# Antibody mutations at a phenylalanine loop of a Stenotrophomonas protein

A phenylalanine on a loop beside an aspartate-rich helical stretch distinguishes this site on the target, a colicin D immunity protein domain-containing protein from Stenotrophomonas. The binder is an antibody Fv. All structures and binding outcomes here come from computation, not experiment.

Target sequence: MIRKVAEYLSLIDAFVGGEIDADEFSGRYLEKFKNEDVALPEESFMVLDGLFGDADSYTDDEKLLASLPAFYLNAEQLKEQAMSAAVELRLVEAREAARSRPPSKTGRAR

Starting binder: VH: QVQLVQSGAEVKKPGASVKVSCKASGYTSRKNLIHWVRQAPGQGLEWMGYINTYSGATKYNEKFRGKATMTSDTSASTAYMELSSLRSDDTAVYYCARQVASGSIEFYWGQGTTVTVSS VL: DIVMTQSPSTLSASVGDRVTITCKASQDIYNKLAWYQQKPGKAPKLLISDASNLLSGVPSRFSGSGSGTEFTLTISSLQPDDFATYFCQQLFSLPLTFGQGTKLEIK

The two are predicted to dock like this:
């Protein structure tokens, strides 16, 4: 489960860091999320689902961007959403790791 | 003309859930958006979100995240909205509306589905 | 969120009157504004898109104007069928938002 979120973060980081462009990111992200068959934690799923909507709205068509701004994103806007998603995913992961920490062993094992 | 037909009225108790359907006739496109809008009794209109019924991608009004879940069945040309953990203030008429993004934005509305939540 | 404010909230008028309803946006929405008519128990009906584009089948006594932050719906000569509630909606950015409505009543 943590490994699956790490796969999404790796893809997001590659886009945010400039290793891949918005066309490659949107295509790979849409395909990965559509084919996701593993149950993700609710909070992580909600972040990834939101970014799925952003990737679905990406276009390089300047006429659509000008005429339908509520419904389309350009590359810079998609990158802003990807950066926000990465921050949120890392916060969710940190909270999940804290909840999974085993009970203290020092007080009981003796 | 574009026609949207919604499921019938629902009466629910607090804590239950409800799933409203919205069947669209005639169109498929890569960007086929079905919006959900609610209207509480005597109140104005609130946009809840949309689903792209081609891709399954959604956008939610933050106010309704966790309360509403939008899904679609592309083969049946039907969009769904499920409301969870119903409360009395979820009592409203729920409309679906179809958007075709082809140069200007025009919404074609379903007839509405009344959801009543009472103890 | 973009706040849409309509005025007046209620308007009393007679058949034949010229009626003006105003909608103000809390920020520039360019021309991305729609006007709707709603009668009790019915879904909203789209009258005008993109601030001024009259939909097919809507009577020519309806017109829309404005851009930026101020918009006006005008009914040039009221008919009995026009008594209803009118809403504006901005379609510039998500979440989409509506004005609170203007109820047009018989004087």
């Amino acid at each position: 489960m943590i490994r699956k979120v790490a796969e999404y973060l790796s893809l997001i980081d590659a886009f945010v860091g400039g290793e891949i462009d918005a066309d490659e990111f949107s295509g790979r992200y849409l395909e990965k999320f559509k084919n996701e068959d593993v149950a993700l934690p609710e909070e992580s799923f909600m972040v990834l689902d939101g970014l799925f909507g952003d990737a679905d709205s990406y276009t390089d068509d300047e006429k659509l961007l000008a005429s339908l701004p509520a419904f389309y994103l350009n590359a810079e806007q998609l990158k802003e959403q990807a950066m926000s998603a990465a921050v949120e995913l890392r916060l969710v992961e940190a909270r999940e790791a804290a909840r999974s920490r085993p009970p203290s062993k020092t007080g009981r094992a003796r | 003309q574009v026609q949207l037909v919604q499921s019938g009225a629902e009466v629910k108790k607090p804590g239950a859930s409800v799933k409203v359907s919205c069947k669209a006739s005639g169109y498929t496109s890569r960007k086929n958006l079905i919006h959900w809008v609610r209207q509480a009794p005597g109140q104005g209109l609130e946009w809840m979100g949309y689903i792209n019924t081609y891709s399954g991608a959604t956008k939610y009004n933050e106010k309704f995240r966790g309360k509403a879940t939008m899904t679609s069945d592309t083969s049946a040309s039907t969009a769904y909205m499920e409301l969870s953990s119903l409360r009395s203030d979820d009592t409203a008429v729920y409309y679906c509306a179809r958007q075709v993004a082809s140069g200007s934005i025009e919404f074609y509305w379903g007839q509405g589905t009344t959801v009543t939540v009472s103890s | 969120d973009i706040v849409m404010t309509q005025s007046p909230s209620t308007l009393s008028a007679s058949v034949g009157d010229r009626v003006t309803i105003t909608c103000k946006a809390s920020q520039d929405i360019y021309n991305k504004l729609a006007w709707y008519q709603q009668k009790p128990g019915k879904a909203p009906k789209l009258l005008i898109s993109d601030a001024s584009n009259l939909l097919s089948g809507v009577p020519s006594r309806f017109s829309g104007s404005g851009s930026g932050t101020e918009f006006t719906l005008t009914i040039s000569s009221l008919q009995p069928d026009d008594f209803a509630t009118y809403f504006c909606q901005q379609l510039f950015s998500l979440p989409l938002t509506f004005g609170q409505g203007t109820k047009l009543e018989i004087k």

Numbering runs sequentially along each chain, and binder residues are labelled heavy or light. Initially, target Phe71 lies against heavy His35, Tyr50, Gln99 and Ile105 and light Leu96. Target Asp56 forms a salt bridge with heavy Lys31 and hydrogen bonds with heavy Asn52 and Ser55. Each design is built from and compared with the reference, the best design so far.

## Heavy Lys31Arg and Phe107Ile, light Phe92Tyr

According to the structural model, combining arginine in place of heavy Lys31, isoleucine in place of heavy Phe107 and tyrosine in place of light Phe92 decreases binding. The binder docks differently. Heavy Arg31 pairs with target Asp54 instead of Asp56, and light Tyr92 leaves target Pro69 and Ala70 for the stretch around Leu64. Heavy position 107 makes no stable contact either way.

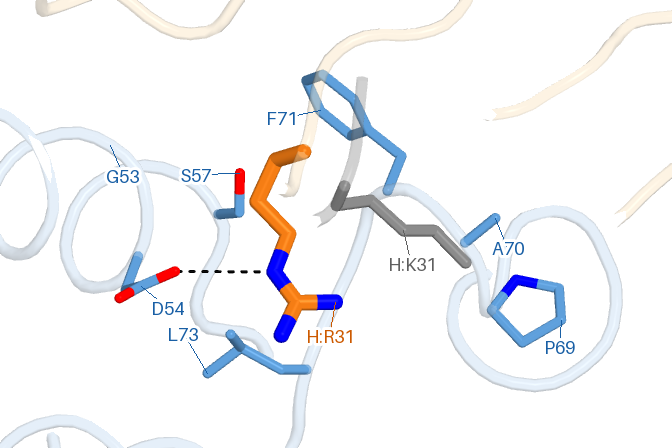
Arginine (orange) in place of heavy Lys31 (gray) near target Asp54 and Phe71 (blue), with the old binder overlaid on the new pose. The close-ups each come from a single predicted structure, whose polar contacts are dashed; a bond that most other predictions lack is treated as absent in the text.

## Heavy Lys31Arg, Gln99His and Ala101Leu

Carrying arginine, histidine and leucine in place of heavy Lys31, Gln99 and Ala101, the design is probably a far weaker binder than the reference. The pose again changes. Heavy His99 still meets target Phe71, but heavy Arg31 lacks the salt bridge, and nonpolar heavy Leu101 lies against target Asp56, plausibly a poor partner for a carboxylate.

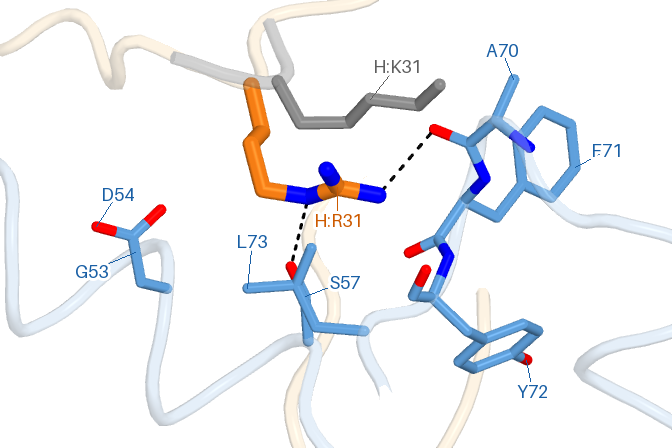
Arginine in place of heavy Lys31 near target Ser57 and Phe71, with the old binder overlaid on the new pose.

## Heavy Ser55Thr, light Ser93Tyr and Leu96Ile

Following mutation to threonine in place of heavy Ser55, with tyrosine and isoleucine in place of light Ser93 and Leu96, the complex shows greatly impaired predicted binding. No reliable pose emerges. Branching near the backbone might disturb the serine's hydrogen bond to target Asp56 or the leucine's fit against target Phe71.

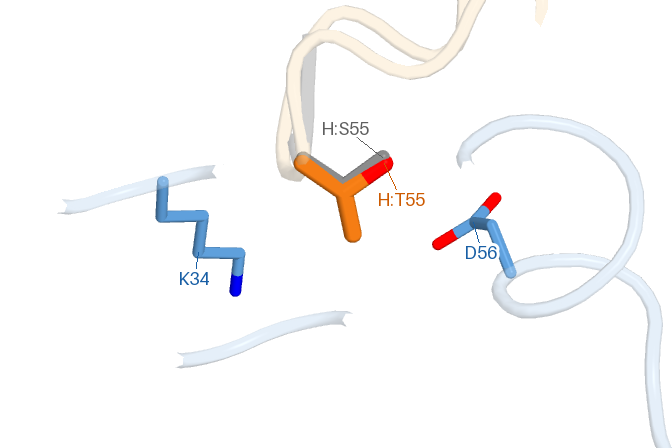
Threonine in place of heavy Ser55, overlaid on the earlier pose near target Lys34 and Asp56.

## Heavy Asn52Ser, light Phe92Lys and Ser93Asp

In the design with serine in place of heavy Asn52, and lysine and aspartate in place of light Phe92 and Ser93, computed binding is far weaker. The binder cannot be placed with confidence. Serine may be too short to reach target Asp56, and the new charges may suit nonpolar target Pro69 and Ala70 poorly.

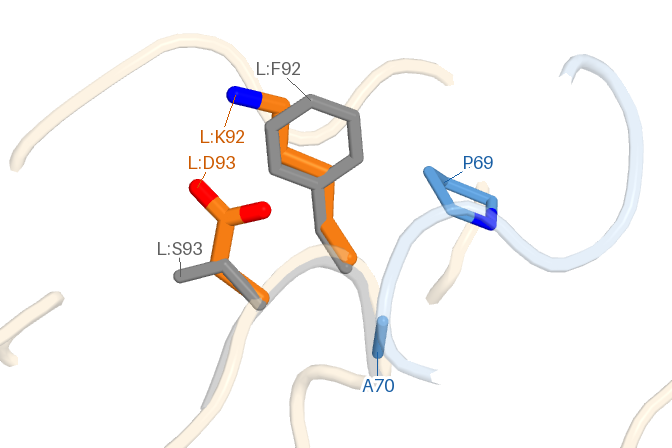
Lysine and aspartate in place of light Phe92 and Ser93, overlaid on the earlier pose near target Pro69 and Ala70.

## Heavy Arg30Asp and Gln99His

According to the model, putting aspartate and histidine in place of heavy Arg30 and Gln99 increases binding, and this design becomes the reference. Heavy position 30 makes no lasting contact before or after, while histidine rests against target Phe71 as glutamine does. Ring packing or the altered charge could help, but the contacts do not explain the gain.

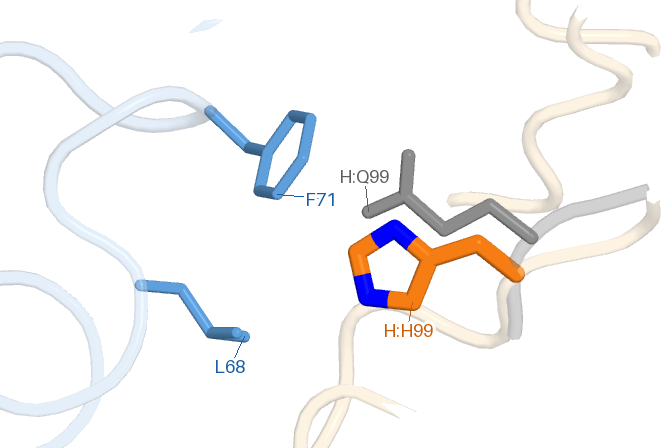
Histidine in place of heavy Gln99 near target Leu68 and Phe71.

## Heavy Asp30Arg and Lys31Arg, light Phe92Tyr

Carrying arginines in place of heavy Asp30 and Lys31, and tyrosine in place of light Phe92, the design is expected to bind far more weakly. The reference lysine only leans on target Tyr72. In a different pose, heavy Arg31 hydrogen-bonds to the target backbone from Ala70 to Tyr72, but light Tyr92 loses its backbone bond to target Ala70.

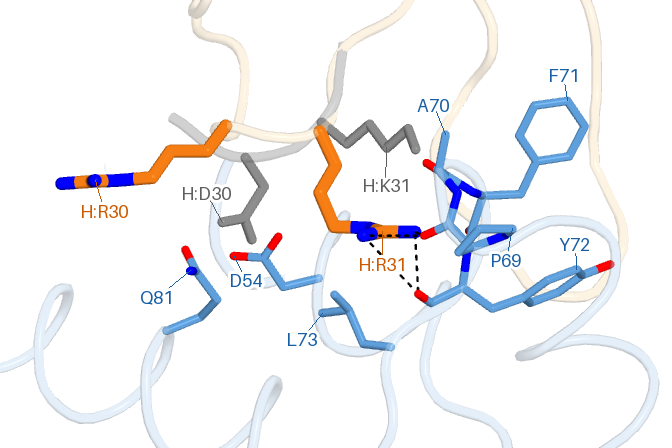
Arginines in place of heavy Asp30 and Lys31 near target Tyr72 and Gln81, with the old binder overlaid on the new pose.

## Heavy Lys31Arg and Gly103Ser, light Phe92Tyr

Following mutation to arginine and serine in place of heavy Lys31 and Gly103, with tyrosine in place of light Phe92, the modelled complex shows improved binding. All three mutations carry forward.

Heavy Arg31 forms a salt bridge with target Asp56 and hydrogen bonds with target Tyr72 and the Phe71 backbone. Light Tyr92 preserves the phenylalanine's contacts, and heavy Ser103 only grazes target Leu68. Arginine's broad guanidinium group plausibly ties helix to loop. The earlier designs with heavy Arg31 all carry heavy Arg30 and dock differently, so its value may depend on that neighbour.

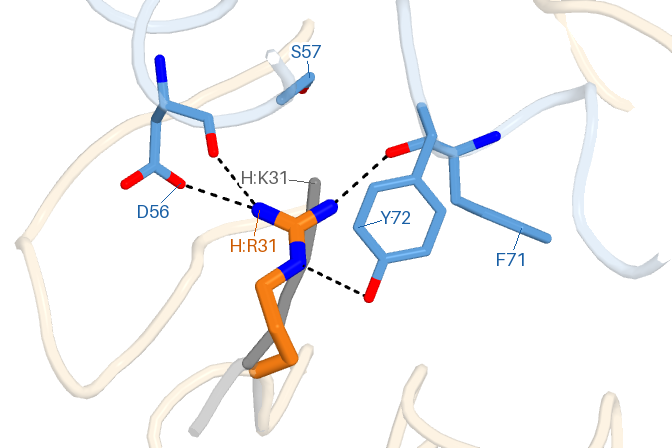
Arginine in place of heavy Lys31 near target Asp56, Phe71 and Tyr72.

## Heavy Arg31Asn and Asn52Gln, light Tyr92Phe

In the design with asparagine and glutamine in place of heavy Arg31 and Asn52, and phenylalanine in place of light Tyr92, predicted binding is far weaker. Target Asp56 loses both the arginine's salt bridge and the hydrogen bond from heavy position 52. Light Phe92 keeps the tyrosine's contacts, making the heavy mutations the likelier cause.

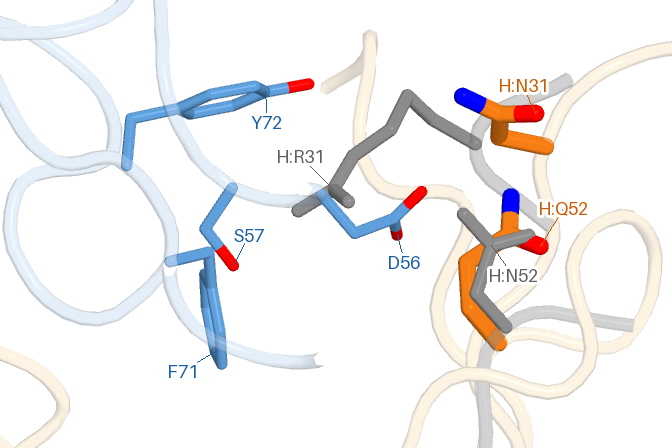
Asparagine and glutamine in place of heavy Arg31 and Asn52 near target Asp56 and Tyr72.

## Heavy His35Tyr and Ala57Tyr, light Lys32Tyr

The model indicates that tyrosines in place of heavy His35, heavy Ala57 and light Lys32 sharply decrease binding. The rings reach target Phe71, Phe52 and Pro69, respectively, but the pose shifts and heavy Arg31 loses its bonds to target Asp56 and Phe71. The added bulk may displace the binder.

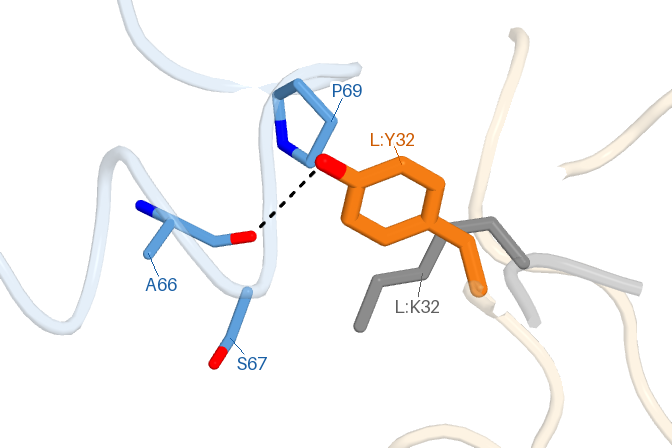
Tyrosine in place of light Lys32 near target Ala66, Ser67 and Pro69.

## Heavy Thr53Leu, Tyr54Asn and Phe107Ile

Carrying leucine, asparagine and isoleucine in place of heavy Thr53, Tyr54 and Phe107, the design is predicted to be a stronger binder and becomes the reference. Of these positions, only 54 even brushes the target, at Lys34. Elsewhere, heavy Asn52 gains packing against target Asp56, while heavy Ile105 loses it against target Leu68. The benefit may be indirect and cannot be assigned to one mutation.

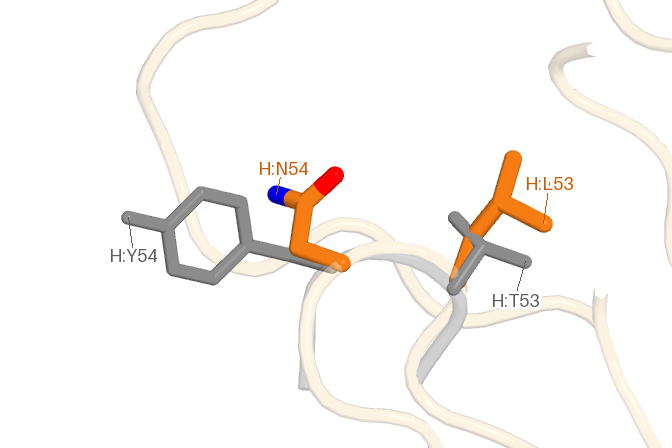
Leucine and asparagine in place of heavy Thr53 and Tyr54, with no target residue close enough to draw.

## Heavy Ser55Asp and His99Ser

Following mutation to aspartate and serine in place of heavy Ser55 and His99, the complex shows severely impaired computed binding. Its geometry is uncertain. The aspartate replaces a hydrogen-bond donor to target Asp56 with a potentially repelling charge, and serine offers target Phe71 less surface than histidine.

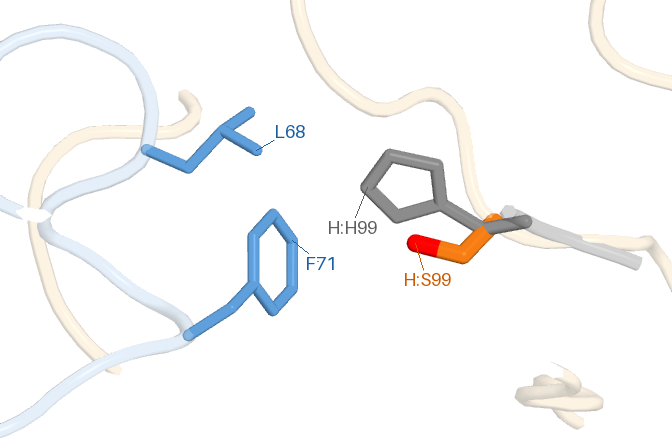
Serine in place of heavy His99, overlaid on the earlier pose near target Leu68 and Phe71.

## Heavy Asn52Ile, Ser55Asn and Ala57Asp

In the design with isoleucine, asparagine and aspartate in place of heavy Asn52, Ser55 and Ala57, modelled binding is much weaker. The binder adopts another pose, and all three positions lose contact with target Asp56. Isoleucine's side chain cannot donate a hydrogen bond, and the acidic helix probably repels the new aspartate.

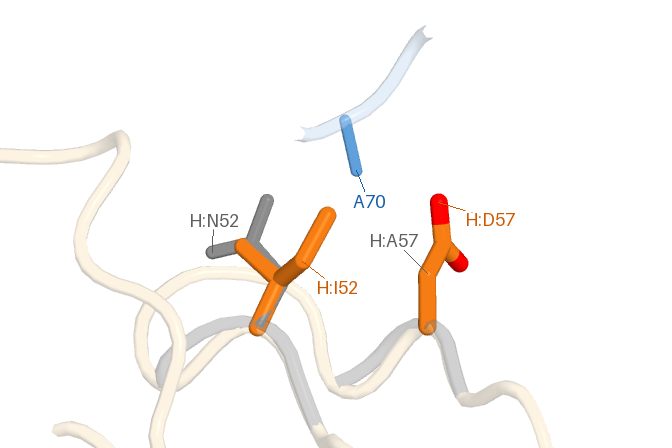
Isoleucine and aspartate in place of heavy Asn52 and Ala57, with target Ala70 and the old binder overlaid on the new pose.

## Heavy Leu33Tyr and Tyr50Leu, light Lys32Arg

According to the model, tyrosine and leucine in place of heavy Leu33 and Tyr50, with arginine in place of light Lys32, greatly decrease binding. No dependable pose results. In the reference, both heavy residues flank target Phe71, and the lysine hydrogen-bonds to the target Ser67 backbone. Exchanging the two shapes may distort the pocket for the phenylalanine.

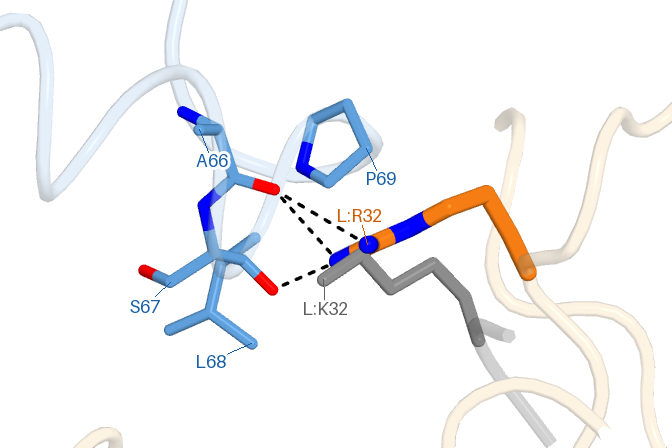
Arginine in place of light Lys32 near target Ser67 and Pro69.

## Heavy Asn52Tyr and Lys59Leu, light Lys32Gln

Carrying tyrosine and leucine in place of heavy Asn52 and Lys59, and glutamine in place of light Lys32, the design is expected to be a far weaker binder. Its placement is unresolved. Leucine cannot reproduce the salt bridge from heavy Lys59 to target Asp54, and tyrosine may crowd target Asp56.

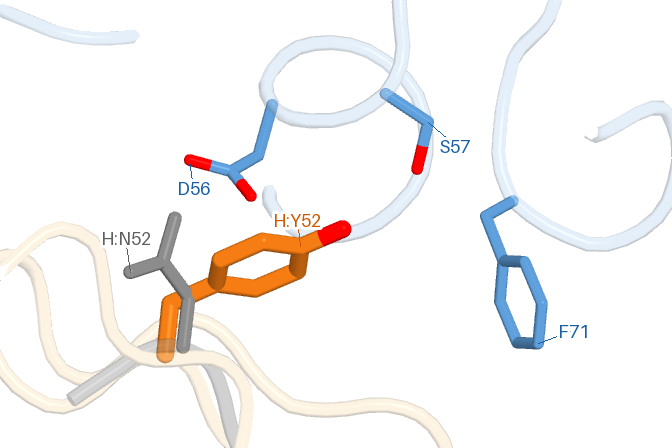
Tyrosine in place of heavy Asn52, overlaid on the earlier pose near target Asp56 and Phe71.

## Heavy Gly56Ser, light Tyr92Thr and Leu96Thr

Following mutation to serine in place of heavy Gly56 and threonines in place of light Tyr92 and Leu96, the complex shows impaired predicted binding. Light Thr92 only skims target Pro69 and Ala70, light Thr96 loses target Phe71, and heavy position 56 stays marginal. Light Leu91 and Leu94 gain contacts with this loop, apparently without making up for the smaller side chains.

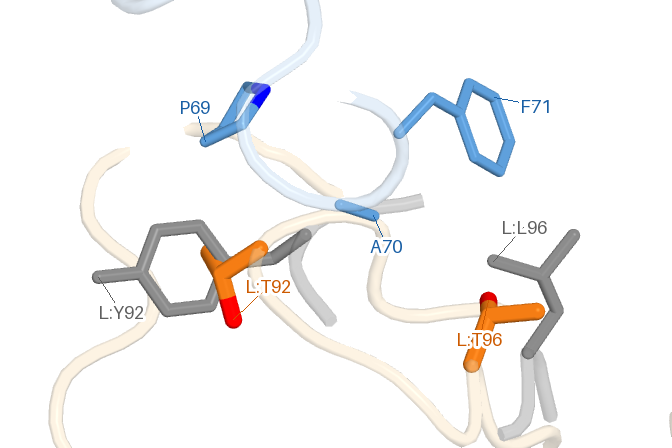
Threonines in place of light Tyr92 and Leu96 near target Pro69, Ala70 and Phe71.

## Heavy Ala57Asn, Ala101Val and Ser102Tyr

In the design with asparagine, valine and tyrosine in place of heavy Ala57, Ala101 and Ser102, computed binding is far weaker. Heavy Asn57 retains the alanine's contacts, and heavy Tyr102 scarcely reaches the target. Heavy Val101 trades target Tyr72, including a backbone hydrogen bond, for target Leu64 and Leu68. Heavy Arg31 also loses its salt bridge, suggesting that the new packing comes at the cost of polar contacts.

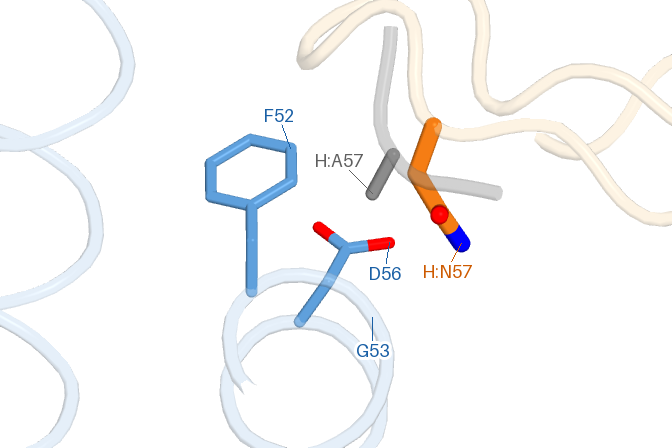
Asparagine in place of heavy Ala57 near target Phe52, Gly53 and Asp56.

## Heavy Ala57Trp, light Leu96Met

The model predicts that tryptophan in place of heavy Ala57 and methionine in place of light Leu96 greatly decrease binding. Methionine still meets target Phe71, and tryptophan adds contact with target Gly53. However, the pose shifts, perhaps to fit the large ring, breaking hydrogen bonds from heavy Arg31 to target Ser57 and Phe71 and from heavy Thr58 to target Asp49.

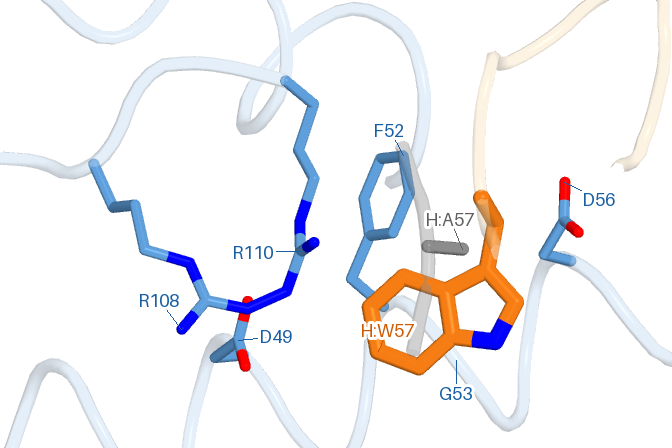
Tryptophan in place of heavy Ala57 near target Asp49, Phe52, Gly53 and Asp56.

## The final design and what the target favors

The best design carries heavy Asp30, Arg31, Leu53, Asn54, His99, Ser103 and Ile107 with light Tyr92, and is predicted to bind far better than the starting binder.

Final sequence: VH: QVQLVQSGAEVKKPGASVKVSCKASGYTSDRNLIHWVRQAPGQGLEWMGYINLNSGATKYNEKFRGKATMTSDTSASTAYMELSSLRSDDTAVYYCARHVASSSIEIYWGQGTTVTVSS VL: DIVMTQSPSTLSASVGDRVTITCKASQDIYNKLAWYQQKPGKAPKLLISDASNLLSGVPSRFSGSGSGTEFTLTISSLQPDDFATYFCQQLYSLPLTFGQGTKLEIK

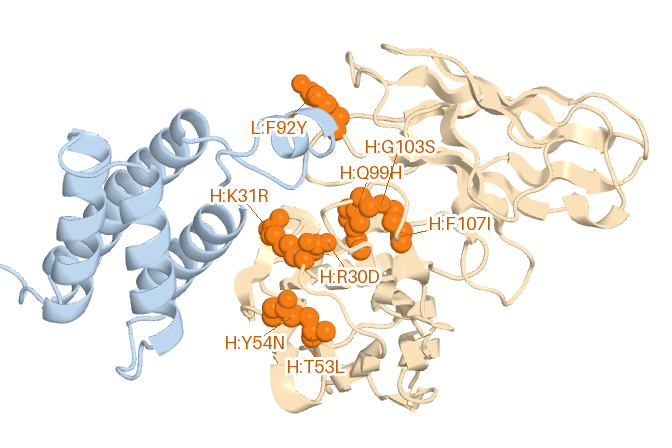
The final complex, with the target pale blue, the binder pale orange and side chains that differ from the start as orange spheres.

The predictions favor a close-fitting pocket of rings and leucines around target Phe71, formed by heavy Leu33, His35, Tyr50 and His99 and light Leu91 and Leu96. Along the same loop, they favor an aromatic residue at light 92 against target Pro69, lysine at light 32 for the target Ser67 backbone, and alanine at heavy 101 beside target Tyr72.

Opposite the acidic helix, they favor positive charges and hydrogen-bond donors. Heavy Arg31, Asn52 and Ser55 converge on target Asp56, with the arginine succeeding only in designs that also carry heavy Asp30 and Ser103. Heavy Lys59 pairs with target Asp54, and heavy Thr58 with target Asp49.

They disfavor acidic residues at heavy 55 or 57, bulk at heavy 57 or 101, replacement of heavy Asn52, and small polar residues in the phenylalanine pocket. Because every design combines mutations, these preferences remain inferences. Overall, the predictions favor a binder that holds the loop and the helix together, and extra packing that breaks its polar contacts is best avoided.